# A helical minibinder against acylphosphatase

An arginine stands out from a helix of acylphosphatase from Alphaproteobacteria, on a face it shares with a tryptophan, glycine-containing loops and a short stretch of strand. Here, variants of an 87-residue minibinder are ranked against that face. Every structure and change in binding is computed, and none has been checked by measurement.

Target sequence: MKEIAYSIRVTGHVQGVAYRAWTRSEAQLLGVRGWVRNRGDGSVEALVAGPEDRVKEMVAAMSEGPGAARVTDVWTEPAEPANVPQGFKITG

Starting binder: DFLSKKEKKIIKEFMKLVMKVAKEVKVSKKDRKEIKKRMKNIVKEADGSTTLKDILFFILGALVDVAVDKLSDYHLDLLINFILRNA

The two are predicted to dock like this:
Amino acid sequence: MKEIAYSIRVTGHVQGVAYRAWTRSEAQLLGVRGWVRNRGDGSVEALVAGPEDRVKEMVAAMSEGPGAARVTDVWTEPAEPANVPQGFKITG
Amino acid sequence: DFLSKKEKKIIKEFMKLVMKVAKEVKVSKKDRKEIKKRMKNIVKEADGSTTLKDILFFILGALVDVAVDKLSDYHLDLLINFILRNA
């Protein structure tokens, strides 16, 4: 089974709106691994790995976010799946 | 009042669970008061466009925003699984 990974940056009104908790829940449901954290500039950063279709579903879900989030942009960059830890953690 | 009796019971149970977790992971009394205040405001400000799942995630978010550095994977999973089972 082929895995892919993305480094992801999400901008908008995405902090203080349960985005990180919601992201961990979505990762659990989709079976993807990695982490999510708040950044000092108000954005959310994540690293996500798993089966290609599941990772793409995860990115699409993060473009929507939970009900209170107002996502303006999602930036992705390919990452190496071997470098992505197991589980899904909120790191910051 | 857009929340059913069942939904109000689920919210009350989840708020109790959040406060139990906050105490178990040694969140300070000051921060526990802040979490409780945020949870009450979330419920107060919810309207008919807000789902039960949204409310529960907002409540979890209040804990995470105040105490992320104290939360273990076990406690986060416990709280998330509650949401997924009930909403």
């Amino acid at each position: 089974m082929k895995e892919i990974a993305y480094s992801i940056r999400v901008t908008g009104h995405v902090q203080g709106v349960a985005y990180r908790a919601w992201t961990r829940s979505e990762a659990q449901l989709l079976g993807v691994r990695g982490w999510v954290r708040n950044r000092g500039d108000g954005s959310v950063e994540a690293l996500v790995a798993g089966p290609e279709d599941r990772v793409k579903e995860m990115v699409a879900a993060m473009s929507e976010g939970p009900g209170a989030a107002r996502v303006t942009d999602v930036w992705t960059e390919p990452a190496e799946p071997a470098n992505v830890p197991q589980g899904f953690k909120i790191t910051g | 009042d857009f929340l059913s009796k069942k939904e109000k019971k689920i919210i009350k149970e989840f708020m109790k669970l959040v406060m139990k977790v906050a105490k178990e992971v040694k969140v300070s009394k000051k921060d526990r008061k802040e979490i409780k205040k945020r949870m009450k405001n979330i419920v107060k400000e919810a309207d008919g466009s807000t789902t039960l799942k949204d409310i529960l995630f907002f409540i979890l978010g209040a804990l995470v925003d105040v105490a992320v550095d104290k939360l273990s994977d076990y406690h986060l999973d416990l709280l998330i699984n509650f949401i997924l089972r009930n909403a």

The binder's third helix lays Phe57, Phe58, Leu60, Val64 and Val68 against the target, while its Asp65 pairs with target Arg20. Its fourth helix surrounds target Arg24 with Asp73, Leu76, Asp77 and Ile80. Every replacement is made in the binder and compared with the working design, the best one so far.

## The second helix and the charged contacts

Does arginine 38 to lysine change the binder's hold? Not really; the predicted hold is about the same. Both side chains are positive, and neither makes lasting contact with the target from the second helix.

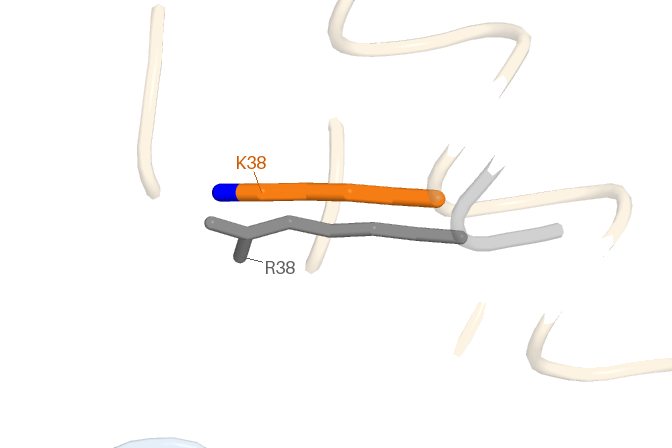
Arginine 38 to lysine, with the old side chain gray and the new orange; target residues, blue in close-ups, are too distant to appear here. Throughout, dashed lines are the polar contacts of just the one model drawn; the text goes by what most predictions agree on, which may be fewer bonds.

Does aspartate 73 to tryptophan gain or lose affinity? It loses a great deal of predicted affinity. Asp73 forms salt bridges with target Arg24 and Lys89, which a bulky, neutral ring cannot do. That may be why the variant has no reliable placement on the target.

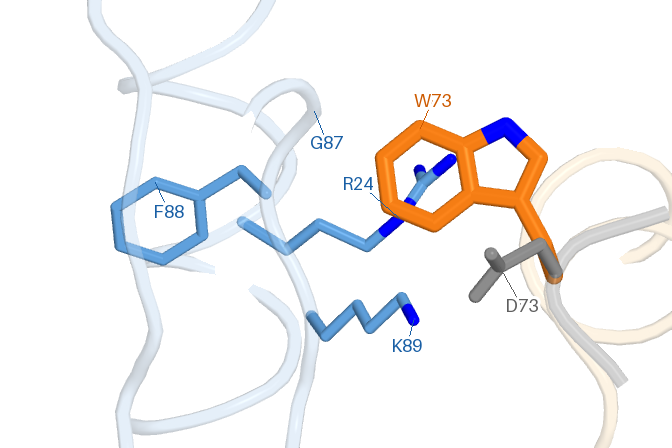
Aspartate 73 to tryptophan, beside target Arg24, Phe88 and Lys89.

## The third helix and the arginines

Would phenylalanine 57 to leucine with phenylalanine 58 to aspartate make a stronger or weaker binder? Neither, by prediction. Phe57 rests against target Ala21, Trp22 and Ser25, whereas leucine reaches only Trp22. Phe58 covers target Val17 and Ala68, whereas aspartate just grazes Val17 and Ala18. The contacts do not explain why this thinner packing is tolerated.

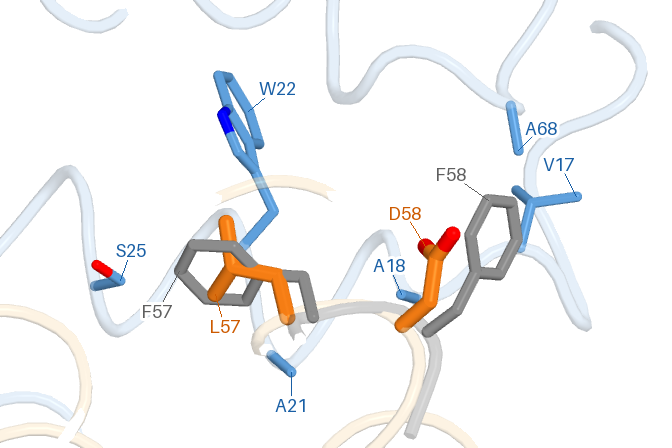
Phenylalanine 57 to leucine and phenylalanine 58 to aspartate, with target Val17, Trp22 and Ala68.

With aspartate 54 to serine, does the binder hold on any differently? The modelled hold stays much as it was. Asp54 only brushes target Gly67, so there is probably little to lose when serine gives up that contact.

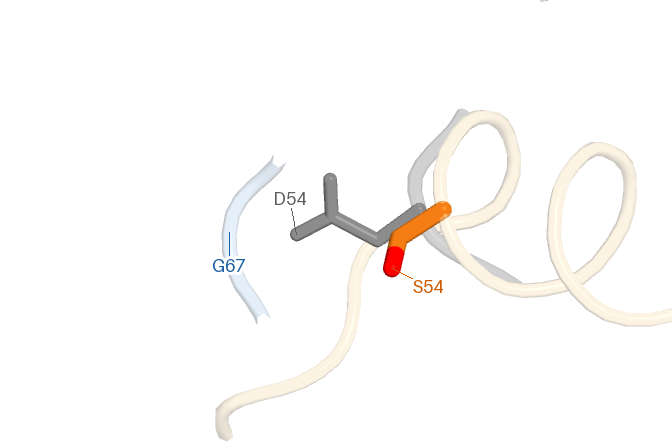
Aspartate 54 to serine, near target Gly67.

Is affinity gained or lost with phenylalanine 57 to leucine plus aspartate 73 to tryptophan? The prediction is a large loss, with no dependable bound arrangement. Since the tryptophan is very damaging alone, losing the salt bridges to target Arg24 and Lys89 probably matters more than losing Phe57's packing.

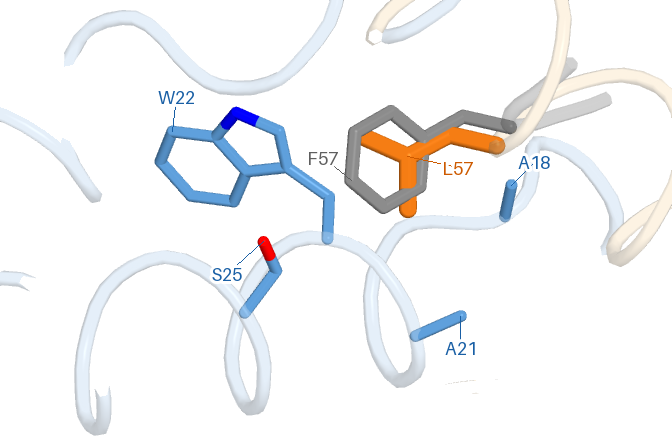
Phenylalanine 57 to leucine, facing target Ala21, Trp22 and Ser25.

Is the binder stronger or weaker after aspartate 65 to serine? It is predicted to be weaker, and its placement becomes uncertain. Asp65 forms a salt bridge with target Arg20. Serine is polar but short and uncharged, so polarity alone seems insufficient here.

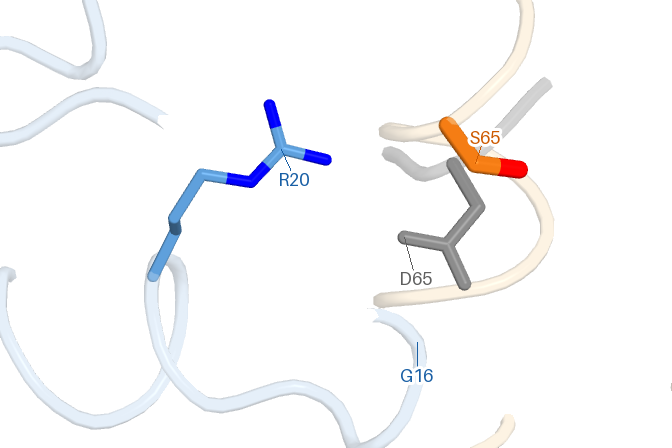
Aspartate 65 to serine, with target Gly16 and Arg20.

## Along the fourth helix

Does leucine 78 to isoleucine alter the grip? The computed grip is comparable. Although this position lies on a helix that meets the target, neither side chain engages it steadily.

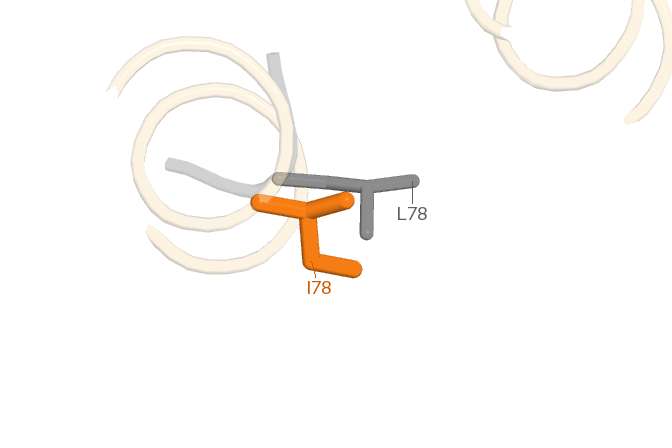
Leucine 78 to isoleucine, with no target residue near enough to show.

Does affinity rise or fall with leucine 76 to proline? Predicted affinity falls sharply, and no convincing complex emerges. Leu76 lies against target Arg24. Proline lacks the backbone hydrogen that a helix uses for bonding, so it may distort the segment carrying the binder's Asp73 and Asp77.

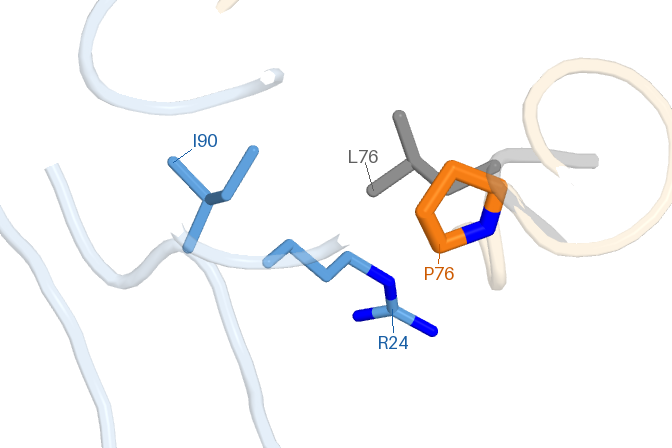
Leucine 76 to proline, laid onto the earlier design's pose beside target Arg24 and Ile90.

## The hydrophobic patch and its charged neighbours

Would phenylalanine 58 to tyrosine strengthen or weaken binding? Neither is expected. Tyrosine keeps the packing against target Val17 and Ala68, reaches Ala18 and hydrogen-bonds to the Ala68 backbone. The new bond may merely repay the cost of taking a hydroxyl out of water.

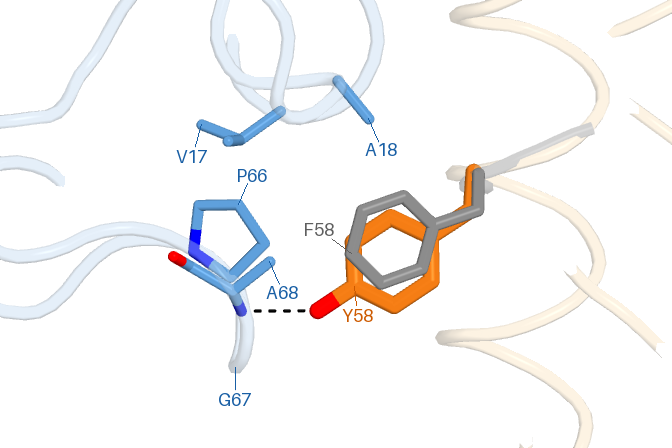
Phenylalanine 58 to tyrosine, among target Val17, Ala18 and Ala68.

Does the hold change with phenylalanine 57 to alanine and leucine 60 to alanine? Yes, the predicted hold is far poorer, with no clear docking position. Both original residues contact target Ala21, and Phe57 also covers target Trp22 and Ser25. Methyl groups probably leave too much of that surface bare, though the two replacements cannot be judged separately.

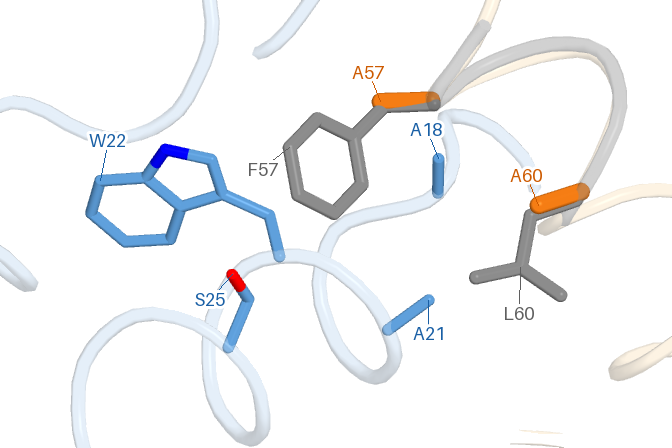
Phenylalanine 57 to alanine and leucine 60 to alanine, opposite target Ala21, Trp22 and Ser25.

Does aspartate 73 to phenylalanine add or cost affinity? It costs predicted affinity, and the binder cannot be placed with confidence. The penalty is smaller than with tryptophan, but both rings remove the charge that pairs with target Arg24 and Lys89, a likely shared cause.

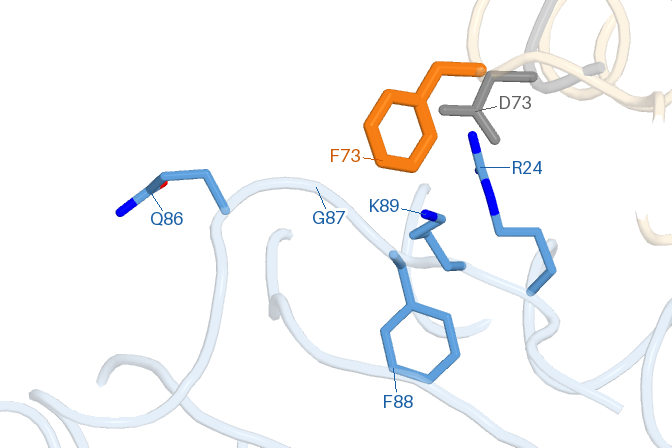
Aspartate 73 to phenylalanine, near target Arg24, Phe88 and Lys89.

Would phenylalanine 58 to tyrosine with aspartate 65 to leucine be stronger or weaker? Far weaker, by prediction, and without a settled pose. The tyrosine is tolerated alone, which points to the leucine. Like serine, it cannot form a salt bridge with target Arg20, and it also brings a greasy group to that charge.

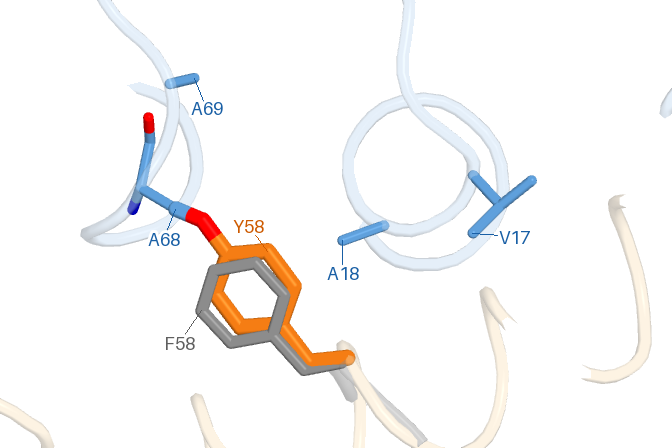
Phenylalanine 58 to tyrosine in the paired variant, with target Val17, Ala18 and Ala68.

Do aspartate 54 to glutamine and phenylalanine 57 to tyrosine shift the hold? The modelled hold is about the same. Gln54 makes fuller contact with target Gly67. Tyr57 leaves target Ala21 but stays against Trp22 and Ser25, hydrogen-bonding to the latter. Elsewhere, binder Leu84 loses target Leu29, so gains and losses may cancel.

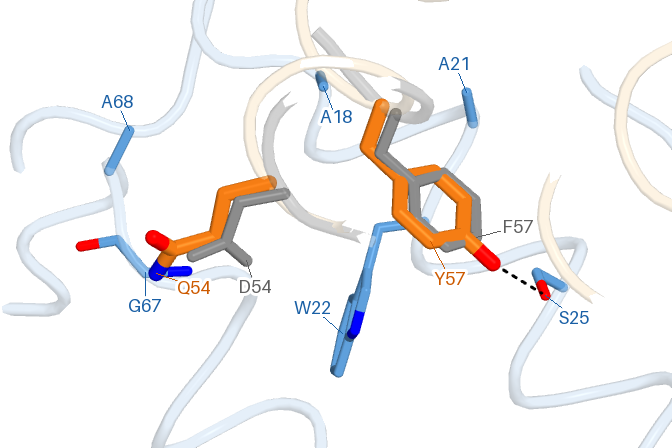
Aspartate 54 to glutamine and phenylalanine 57 to tyrosine, with target Trp22, Ser25 and Gly67.

## Facing the target's loops

Does threonine 50 to leucine gain or lose affinity? It gains predicted affinity and succeeds the start as the working design. In this binder loop, threonine has no stable target contact, while leucine lightly touches target Gly67 and Ala68. Binder Asp77 also gains a hydrogen bond to target Gln28. The longer nonpolar side chain may extend the interface, though so light a touch is a tentative explanation.

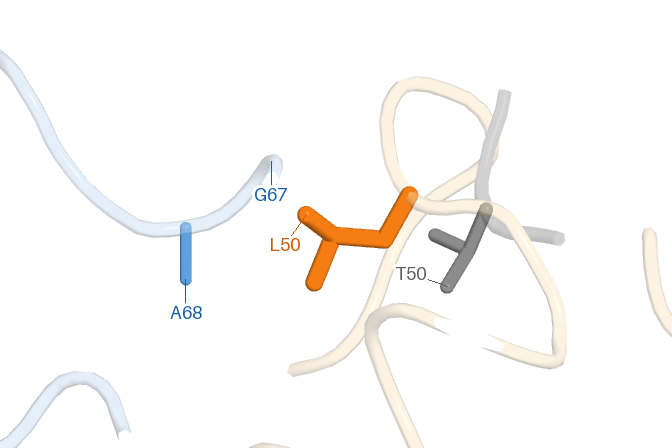
Threonine 50 to leucine, beside target Gly67 and Ala68.

Is the binder stronger or weaker with phenylalanine 58 to leucine? It is predicted to be much stronger, and Leu58 joins Leu50 in the working design. Leucine meets the same target residues, Val17 and Ala68. Farther off, binder Asn81 takes over from Asp77 in bonding to target Gln28, and binder Leu76 leaves target Arg24. A compact, branched side chain may fit these loops better than a flat ring, but the contacts alone do not explain so large a gain.

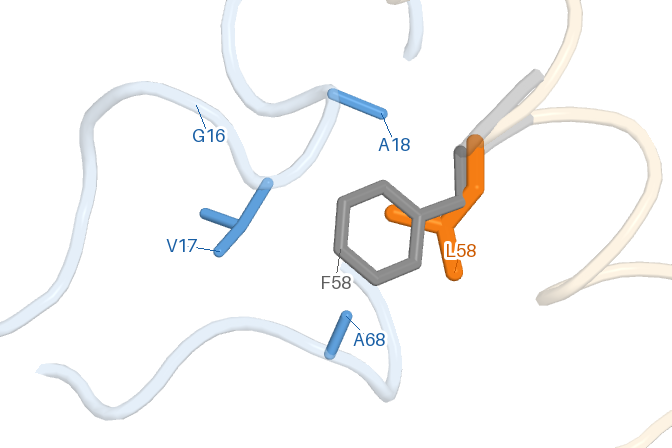
Phenylalanine 58 to leucine, with target Val17, Ala18 and Ala68.

With glycine 61 to tryptophan and valine 64 to aspartate, is the hold any different? Yes, the computed hold is much worse. Where glycine skims target Ala18, tryptophan presses on Gly16 and Ala18. Asp64 trades valine's packing against target Ile90 for a salt bridge to Arg20. Meanwhile, binder Asp65 loses that arginine and binder Val68 loses target Ile90. The new contacts seem to displace better ones, though neither replacement is tested alone.

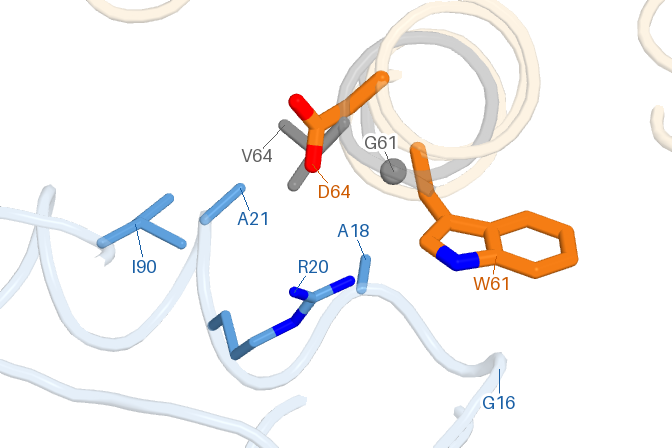
Glycine 61 to tryptophan and valine 64 to aspartate, with target Gly16, Ala18, Arg20 and Ile90.

## Around target Ser25 and Gln28

Is affinity gained or lost with asparagine 81 to aspartate and leucine 84 to arginine? Neither, according to the prediction, so the working design stays. Position 81 gives up its hydrogen bond to target Gln28. Arg84 keeps leucine's contact with target Leu29 and bonds to Gln28 and the Ser25 backbone. Binder Leu76 and Asp77 also pick up contacts, so a busier interface need not rank higher.

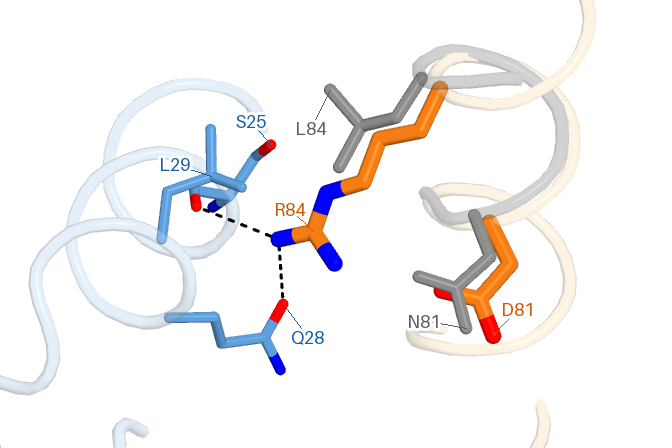
Asparagine 81 to aspartate and leucine 84 to arginine, near target Ser25, Gln28 and Leu29.

Would phenylalanine 14 to histidine with isoleucine 80 to threonine give a stronger or weaker binder? A stronger one is predicted, and both enter the working design. Position 14, in the first helix, has no steady contact with the target before or after. Ile80 leans on target Arg24 and Ser25, while threonine keeps only Ser25. Target Arg24 gains a backbone hydrogen bond with binder Asp73 and regains binder Leu76, and target Gln28 switches from binder Asn81 back to Asp77. The smaller threonine may let its neighbours settle around the arginine, but the credit cannot be assigned to either replacement.

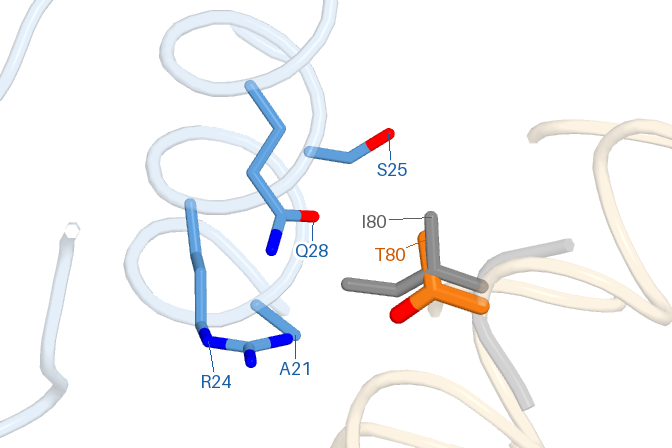
Isoleucine 80 to threonine, with target Arg24, Ser25 and Gln28.

## The whole interface

The best design carries threonine 50 to leucine, phenylalanine 58 to leucine, phenylalanine 14 to histidine and isoleucine 80 to threonine. It is predicted to bind far better than the start, with a confidently modelled interface.

Final binder: DFLSKKEKKIIKEHMKLVMKVAKEVKVSKKDRKEIKKRMKNIVKEADGSLTLKDILFLILGALVDVAVDKLSDYHLDLLTNFILRNA

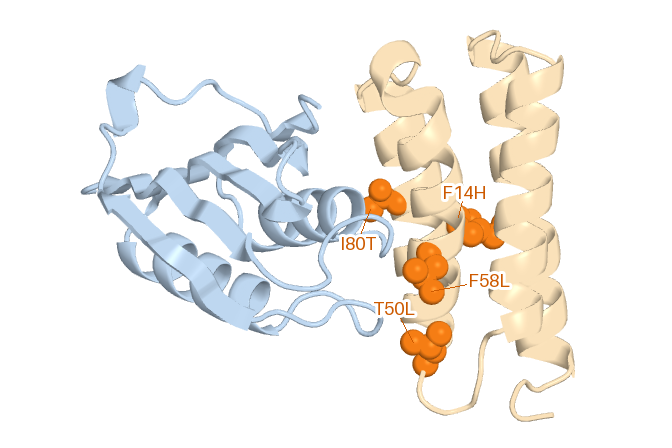
The final complex, with the target pale blue, the binder pale orange and side chains that differ from the start as orange spheres.

The predictions favor acidic side chains opposite this target's positive charges: binder Asp65 at target Arg20, binder Asp73 at target Arg24 and Lys89, and binder Asp77, never varied here, at target Arg24 and Gln28.

They also favor substantial nonpolar side chains at binder positions 57 and 60, over target Ala21 and Trp22, and leucines at 50 and 58 against the target's loops. Binder Val68 covers target Ile90, and binder Leu76 flanks target Arg24. The smaller threonine at 80 is favored, at least alongside histidine at 14.

They argue against neutral replacements for binder Asp65 or Asp73, proline at 76, alanines at both 57 and 60, and a bulky residue at 61 combined with an acid at 64.